User: How can an antibody grip a patch where charged, polar and greasy side chains sit close together? The target is a Bacteroidales protein annotated as an MHC class I antigen, possibly just one domain of it.

Target sequence: MEPRYVIILDFCIGVLNIIRLTDEEVKESEQYNDFEEYLSTWENKYGFRLNNCQWMTTENLNVYWYENGQEVSREQF

Starting Fv: VH: QVQLQQSGPGLVKPSGTLSLTCAVSGASVTDASTWSWVRQSPGRGLEWIGGIDSSRTTKYSPSLKSRVTMSVDQPKNQFSLHLTSVTAADTAVYYCARQHGYRIYWGQGTLVTVSS VL: DIQLTQSPSSLSVSVGDRVTITCRASQAIAYTLAWYQQKPGKAPKLLLYAADFLQSGVPSRFSGSGSGTDFTLTISSLQPEDFATYYCQHVGSGHFFGGGTKVEIK

Structure prediction before any mutation:
């Protein structure tokens, strides 16, 4: 599965980072032993400390918003 | 590059309302940032006044919260500060700011003097 | 609320000196601390964020360290343009500033 998007949960400041990789960045990531090693080179660029984050990659990104157990639009949330 | 441009009167009468506006360029005021105000006076240094985030949640400094209101004007791409019942103690340089992650980007500052 | 205590409140130093400024938080704040430089009549300028990440365009003589409660800003060899007041700031649900450290010519 191609790592088109990286999702980073920063516990220290309560921030969700959603980062779309360029085609060049996807290709660059393949030159590392694993994606975590590649992602660790981004700490200064985006201002996070990976050891204090949870993260995932996905090829397709969908975001669902819920309030009181019901799905709402982003605008209603 | 995101830029913050402040506007508003530099002189306010005692018991009046201090009103400042910060125009945002290079980003949308609805973007995921906290839009905040900070002031600086010789006696108290830098003091955070409050902020409003992209979820429209406001947080105000406890010492000021009874007198402060902040708002976002999406059509004009601006955010604003209102501080009521001002006294000479509110004389300061007021900065608008954008918090994005761990970083804070500042407006140019506006000296507001409270004087009759 | 988080209290930030900066030490010292002022320094009298010479060009070329190594300068160390400390900031202590009243409770653990992990690495959510920034350092600013301010010159008279100017807005504060960000130097470091997340305790030790150097902001773009800031000279490498500036460095930061610490996590939790004790943080340090270091200027390895002070330059004439470095005479200024320095502030620490906690970045969280609110923003809290240290009282400042004035670095002035000896």

Expert: It has to cover nonpolar surface while finding partners for the polar groups it takes away from water. Every structure and binding effect here is computed, with nothing made or measured. Numbering is sequential along each chain, and residues without a VH or VL label are the target's. The starting Fv, our first baseline, has no reliably modelled binding pose.

User: Any binding penalty from VH Y102F + VL F53N?

Expert: Yes, a predicted penalty. The variant removes a hydroxyl from CDR-H3 and swaps a CDR-L2 ring for a small amide. Neither design docks convincingly, so contacts cannot explain the drop. The baseline stays.

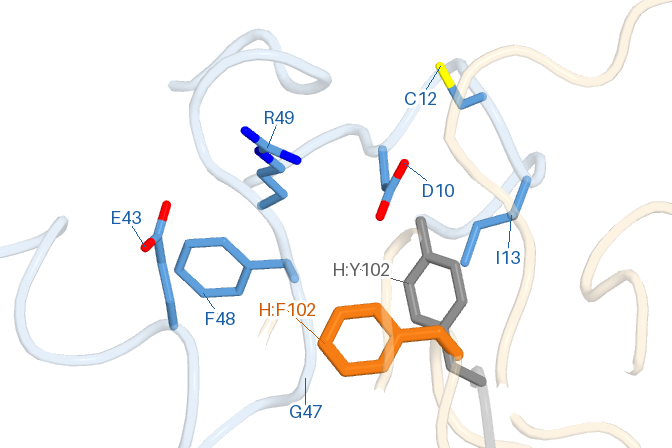
VH Y102F near D10, I13 and R49, with the old side chain gray, the new one orange and target residues blue. In every panel, a dashed line is a polar contact in that particular model; the text follows the consensus of the predictions, so the two can differ.

User: Does VH G101L + VH Y102V + VL Y31M + VL F53Q lose or gain affinity against the baseline?

Expert: It loses predicted affinity. Aromatic rings in CDR-H3, CDR-L1 and CDR-L2 are removed, and a glycine becomes leucine. The pose remains uncertain, so no one substitution can be blamed, and none is kept.

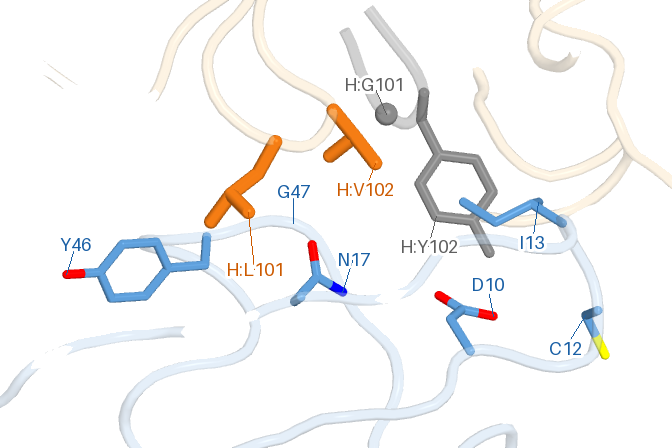
VH Y102V and VH G101L near D10, I13, N17 and Y46.

User: Say whether VH G101K raises binding.

Expert: It does, by a large predicted margin, and a credible pose appears. Glycine offers no side chain at this CDR-H3 position. Lysine lies against V15 and G47 and hydrogen-bonds to N17 and the Y46 backbone. Its hydrocarbon stem and polar tip probably suit a spot that needs both packing and a hydrogen-bond donor. This becomes the baseline.

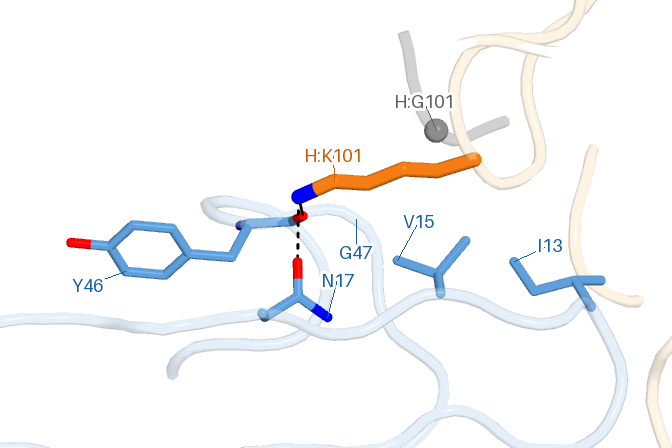
VH G101K beside V15, N17, Y46 and G47.

User: What's the binding outcome of VL A30R + VL Y31E + VL A50N + VL F53Y?

Expert: A predicted improvement, and all are carried forward. In CDR-L1, VL A30 only grazes C12 and N52, whereas arginine packs against both and F11, and hydrogen-bonds to N52. VL E31 gives up the tyrosine's packing on N51 and N52 and its bond to N51, but stays against R49 and bonds to N52.

In CDR-L2, VL N50 keeps alanine's contact with R49 and adds a hydrogen bond to it through its own backbone. The ring at VL 53 shifts from E43 and R49 to G47, F48 and R49, now bonding to the F48 backbone. Meanwhile VH Y102 loses touch with F48, R49 and N52. The new polar contacts may outweigh those losses, but the credit is shared.

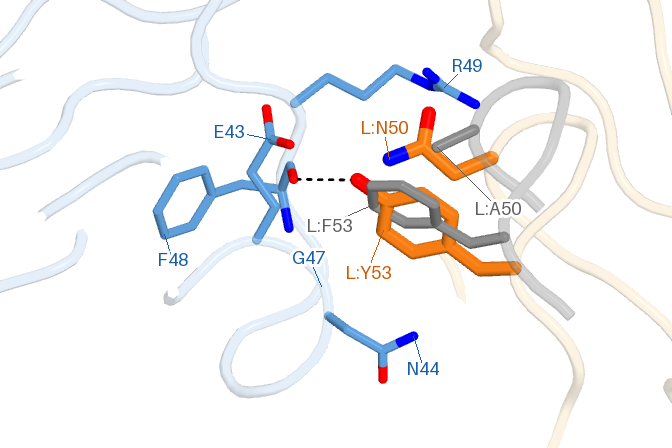
VL F53Y and VL A50N near G47, F48 and R49.

User: Should VL T32F + VL Y53F be considered a gain-of-binding variant?

Expert: No, it is predicted to lose a great deal of binding. VL 32, in CDR-L1, rests on C12 with either side chain. Without its hydroxyl, VL 53 loses the F48 backbone bond and returns to E43 and R49, while VL E31 loses R49 and N52. The hydroxyl may hold the ring in place, though the bulk at VL 32 could also hurt. The baseline stands.

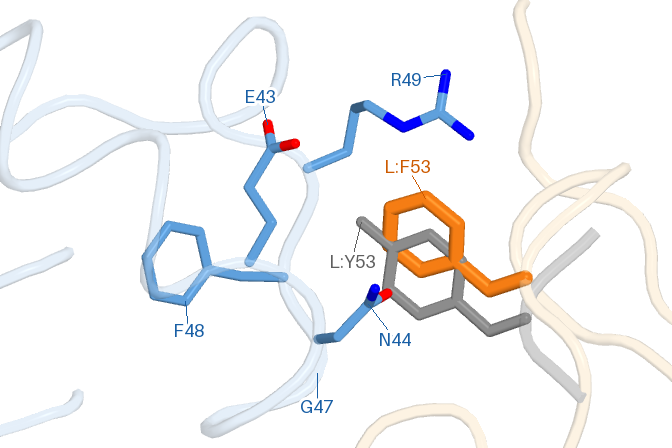
VL Y53F near E43, G47, F48 and R49.

User: Does VL H95T carry a binding penalty?

Expert: None is predicted, and no bonus either. Neither residue at this CDR-L3 position makes lasting contact with the target. VL N50 gains a bond to the G47 backbone, to no clear effect, and the baseline keeps histidine.

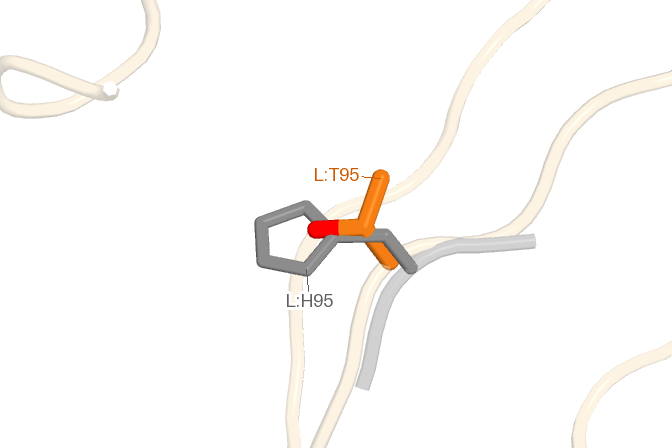
VL H95T, with no target residue near enough to draw.

User: Is affinity lost or gained with VH R56Q + VL Y49Q?

Expert: Lost, in the prediction. VH R56 in CDR-H2 bonds to the backbone of Q76 and F77, which the shorter glutamine does not. Framework residue VL Y49 brushes N44 and G47, and that contact goes too.

The effects spread: VL R30 and VL E31 lose their bonds to N52 while VH Y102 gains one, VL E31 forms a salt bridge with R49, and VL Y53 trades G47 for N44. The gains apparently fail to cover the losses, and both substitutions are dropped.

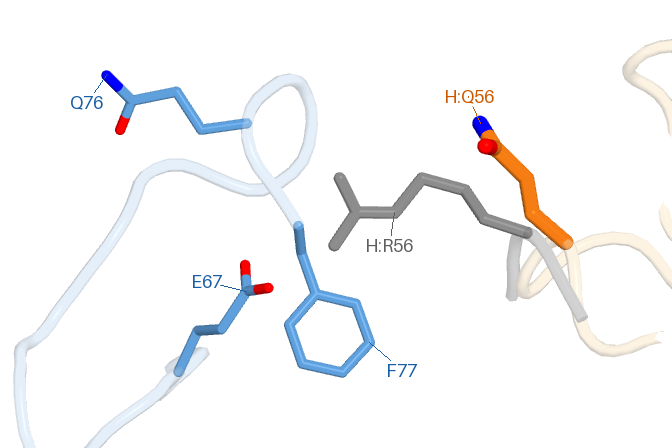
VH R56Q near E67, Q76 and F77.

User: Tell me whether VH R56L + VH Y102L + VL T32E + VL Y53W raises binding.

Expert: It doesn't; predicted binding falls sharply and the pose is no longer reliable. In the baseline, VH Y102 packs on D10 and I13 and hydrogen-bonds to D10. Leucine side chains can supply neither that bond nor those of VH R56. The variant also puts a charge where VL T32 meets C12 and removes the VL Y53 hydroxyl. Any of these could contribute, and the baseline stays.

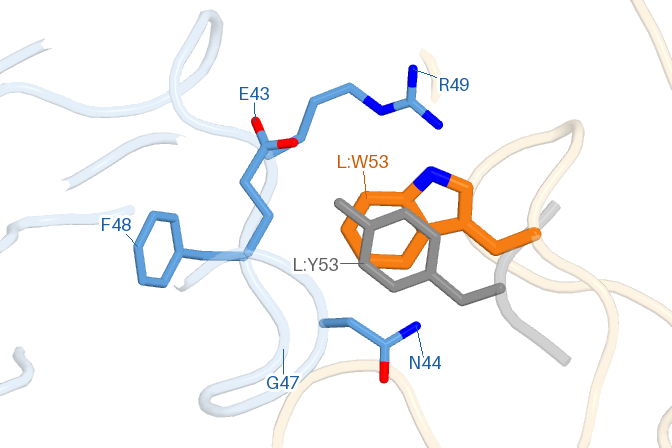
VL Y53W near E43, G47, F48 and R49.

User: What happens to binding with VH S33D + VL G94I?

Expert: It is predicted to improve, giving a new baseline. These CDR-H1 and CDR-L3 positions have no persistent target contact before or after, so the contacts offer no explanation. An effect on loop shape is possible, but that is a guess.

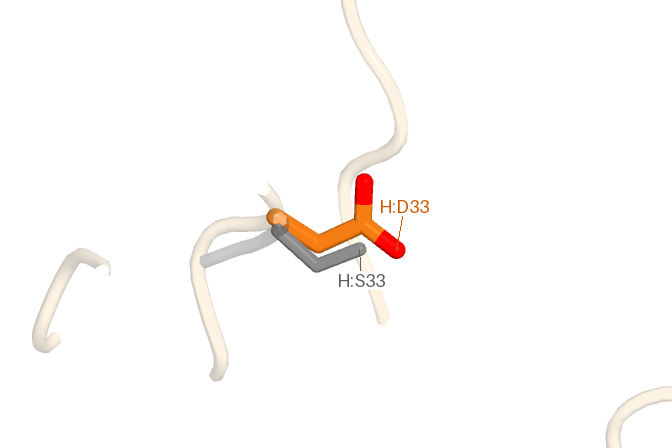
VH S33D, with no target residue within drawing range.

User: Does VL D52N count as a gain-of-binding variant?

Expert: No, it loses binding in the model. VL D52 in CDR-L2 forms a salt bridge with R49, while the similarly sized but neutral asparagine manages only a hydrogen bond. VL Y53 picks up packing on E43, without making up the difference. The charge itself seems to matter, and aspartate stays.

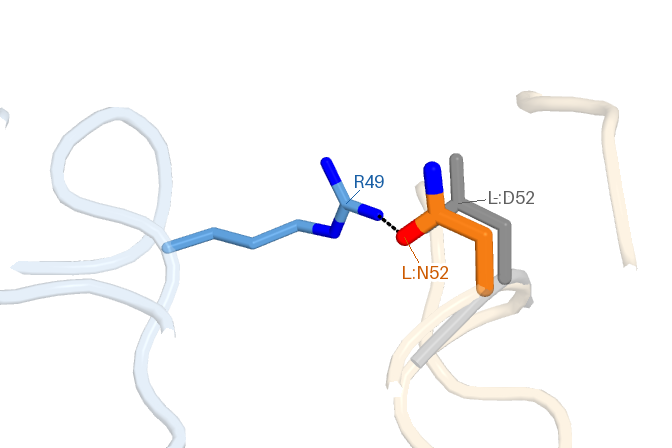
VL D52N next to R49.

User: Any penalty from VH Y102L + VL R30Y + VL Y53W?

Expert: Yes, a large predicted one. VH L102 keeps I13 but loses D10. VL Y30 packs on F11, C12 and N52, yet lacks the arginine's bond to N52. VL W53 extends its packing to E43 but loses the F48 backbone bond. Each position gives up a hydrogen bond, which suggests that extra packing is a poor replacement here. The baseline is unchanged.

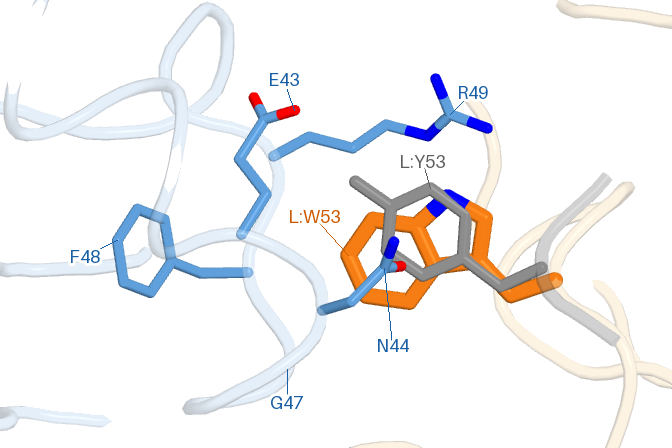
VL Y53W alongside E43, N44, G47, F48 and R49.

User: Does VL Y53P lose or gain affinity?

Expert: It loses predicted affinity, heavily. Proline touches N44 and R49 but gives up the tyrosine's packing on G47 and F48 and its hydrogen bond. VL R30 and VL E31 also lose their bonds to N52, although VL R30 now packs on it and bonds to the N51 backbone, and VH Y102 bonds to N52.

As a lone substitution, this shows that the position matters, though proline may distort the loop as well as remove contacts. Tyrosine stays.

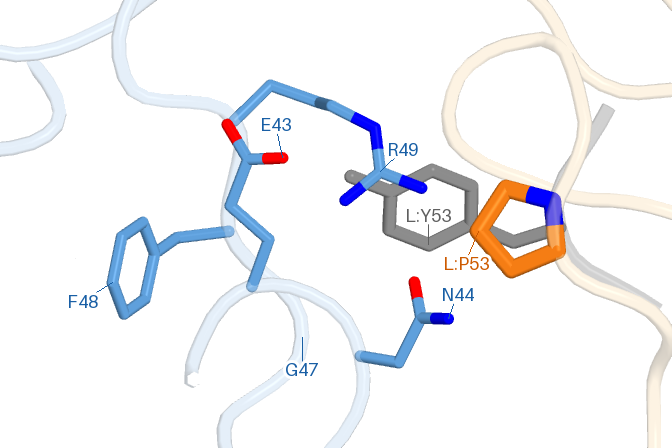
VL Y53P near N44, G47, F48 and R49.

User: Say whether VH S55G + VH R56P + VH I104M raises binding.

Expert: It does in the prediction, and it becomes the baseline. VH S55 has no stable contact going in, and by this stage neither does VH R56. Afterwards, VH G55 lightly touches R74 and F77, and VH P56 grazes F77. VH 104, in CDR-H3, has no steady contact either way. Glycine and proline may favor a useful CDR-H2 turn, but such faint contacts explain little.

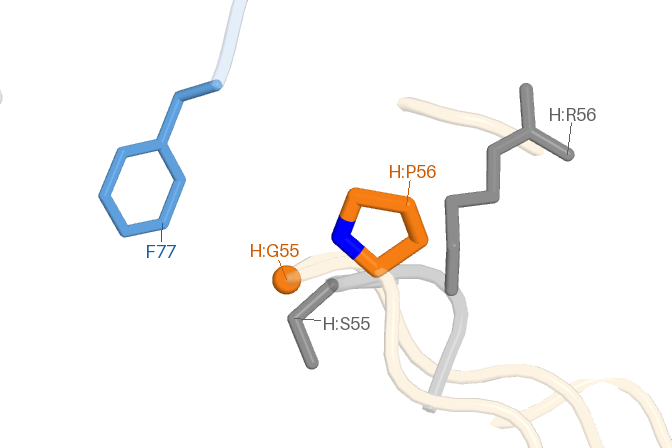
VH S55G and VH R56P near F77.

User: What's the binding outcome of VH T30Q + VL Y53I + VL V91M?

Expert: A steep predicted reduction. VH 30 in CDR-H1 just brushes R74 with either residue, and VL 91 in CDR-L3 keeps a slight contact with I13 while losing one with C12. The bigger change is at VL 53, where isoleucine only skims N44 and R49, giving up the ring's broad packing and the F48 backbone bond. VL E31 also loses R49 and N52. Removing the tyrosine is the likeliest cause, and the baseline holds.

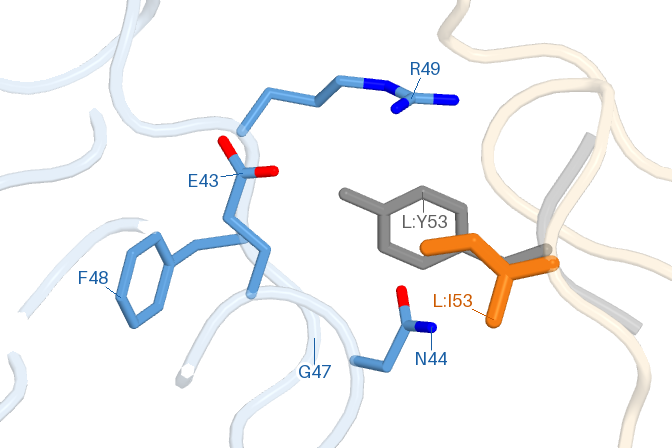
VL Y53I near N44, G47, F48 and R49.

User: Should VH S54K + VL R30K be considered a gain-of-binding variant?

Expert: No, its predicted binding is lower. VH S54 in CDR-H2 bonds to R74 through its own backbone; with lysine, that bond gives way to faint contacts with E75 and F77. VL K30 keeps the positive charge but only grazes F11, C12 and N52, losing the N52 bond. Arginine's flat, multi-donor head may fit better, though either substitution could explain the drop. Neither is kept.

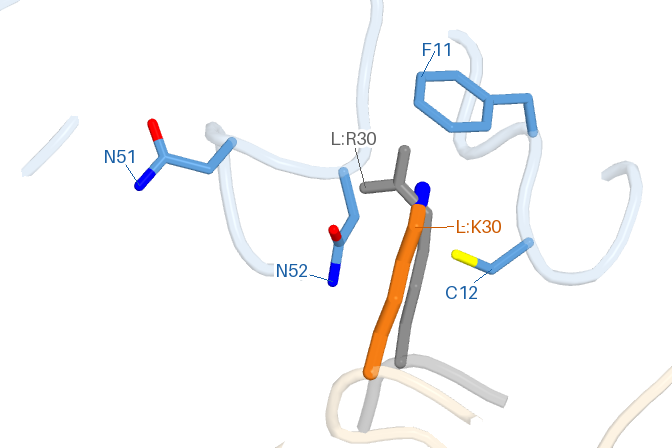
VL R30K near F11, C12, N51 and N52.

User: Which design is best overall?

Expert: The one carrying VH S33D + S55G + R56P + G101K + I104M and VL A30R + Y31E + A50N + F53Y + G94I. Its predicted binding is far better than the starting Fv's, with a confidently modelled interface.

Final Fv: VH: QVQLQQSGPGLVKPSGTLSLTCAVSGASVTDADTWSWVRQSPGRGLEWIGGIDSGPTTKYSPSLKSRVTMSVDQPKNQFSLHLTSVTAADTAVYYCARQHKYRMYWGQGTLVTVSS VL: DIQLTQSPSSLSVSVGDRVTITCRASQAIRETLAWYQQKPGKAPKLLLYNADYLQSGVPSRFSGSGSGTDFTLTISSLQPEDFATYYCQHVGSIHFFGGGTKVEIK

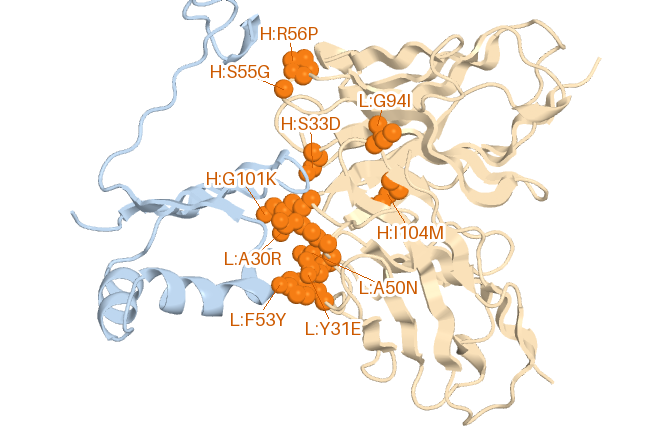
The whole final complex, with the target pale blue, the binder pale orange and side chains that differ from the start as orange spheres.

User: What does this target want from a binder?

Expert: The predictions favor side chains that pack and hydrogen-bond at once. Lysine at VH 101 spans V15 and N17, tyrosine at VH 102 meets D10 and I13, and tyrosine at VL 53 covers E43 and G47 through R49 while bonding to the F48 backbone.

Around R49, they favor a negative charge at VL 52, supported by VL N50 and VL E31. VL R30 and VL E31 bond to N52, VL T32 rests on C12, and the VH S54 backbone holds R74. The evidence is most direct for VH 101, VL 52 and VL 53, since the others change only in combination.

The models argue against neutralizing VL D52, replacing either tyrosine, or trading hydrogen bonds for bulk.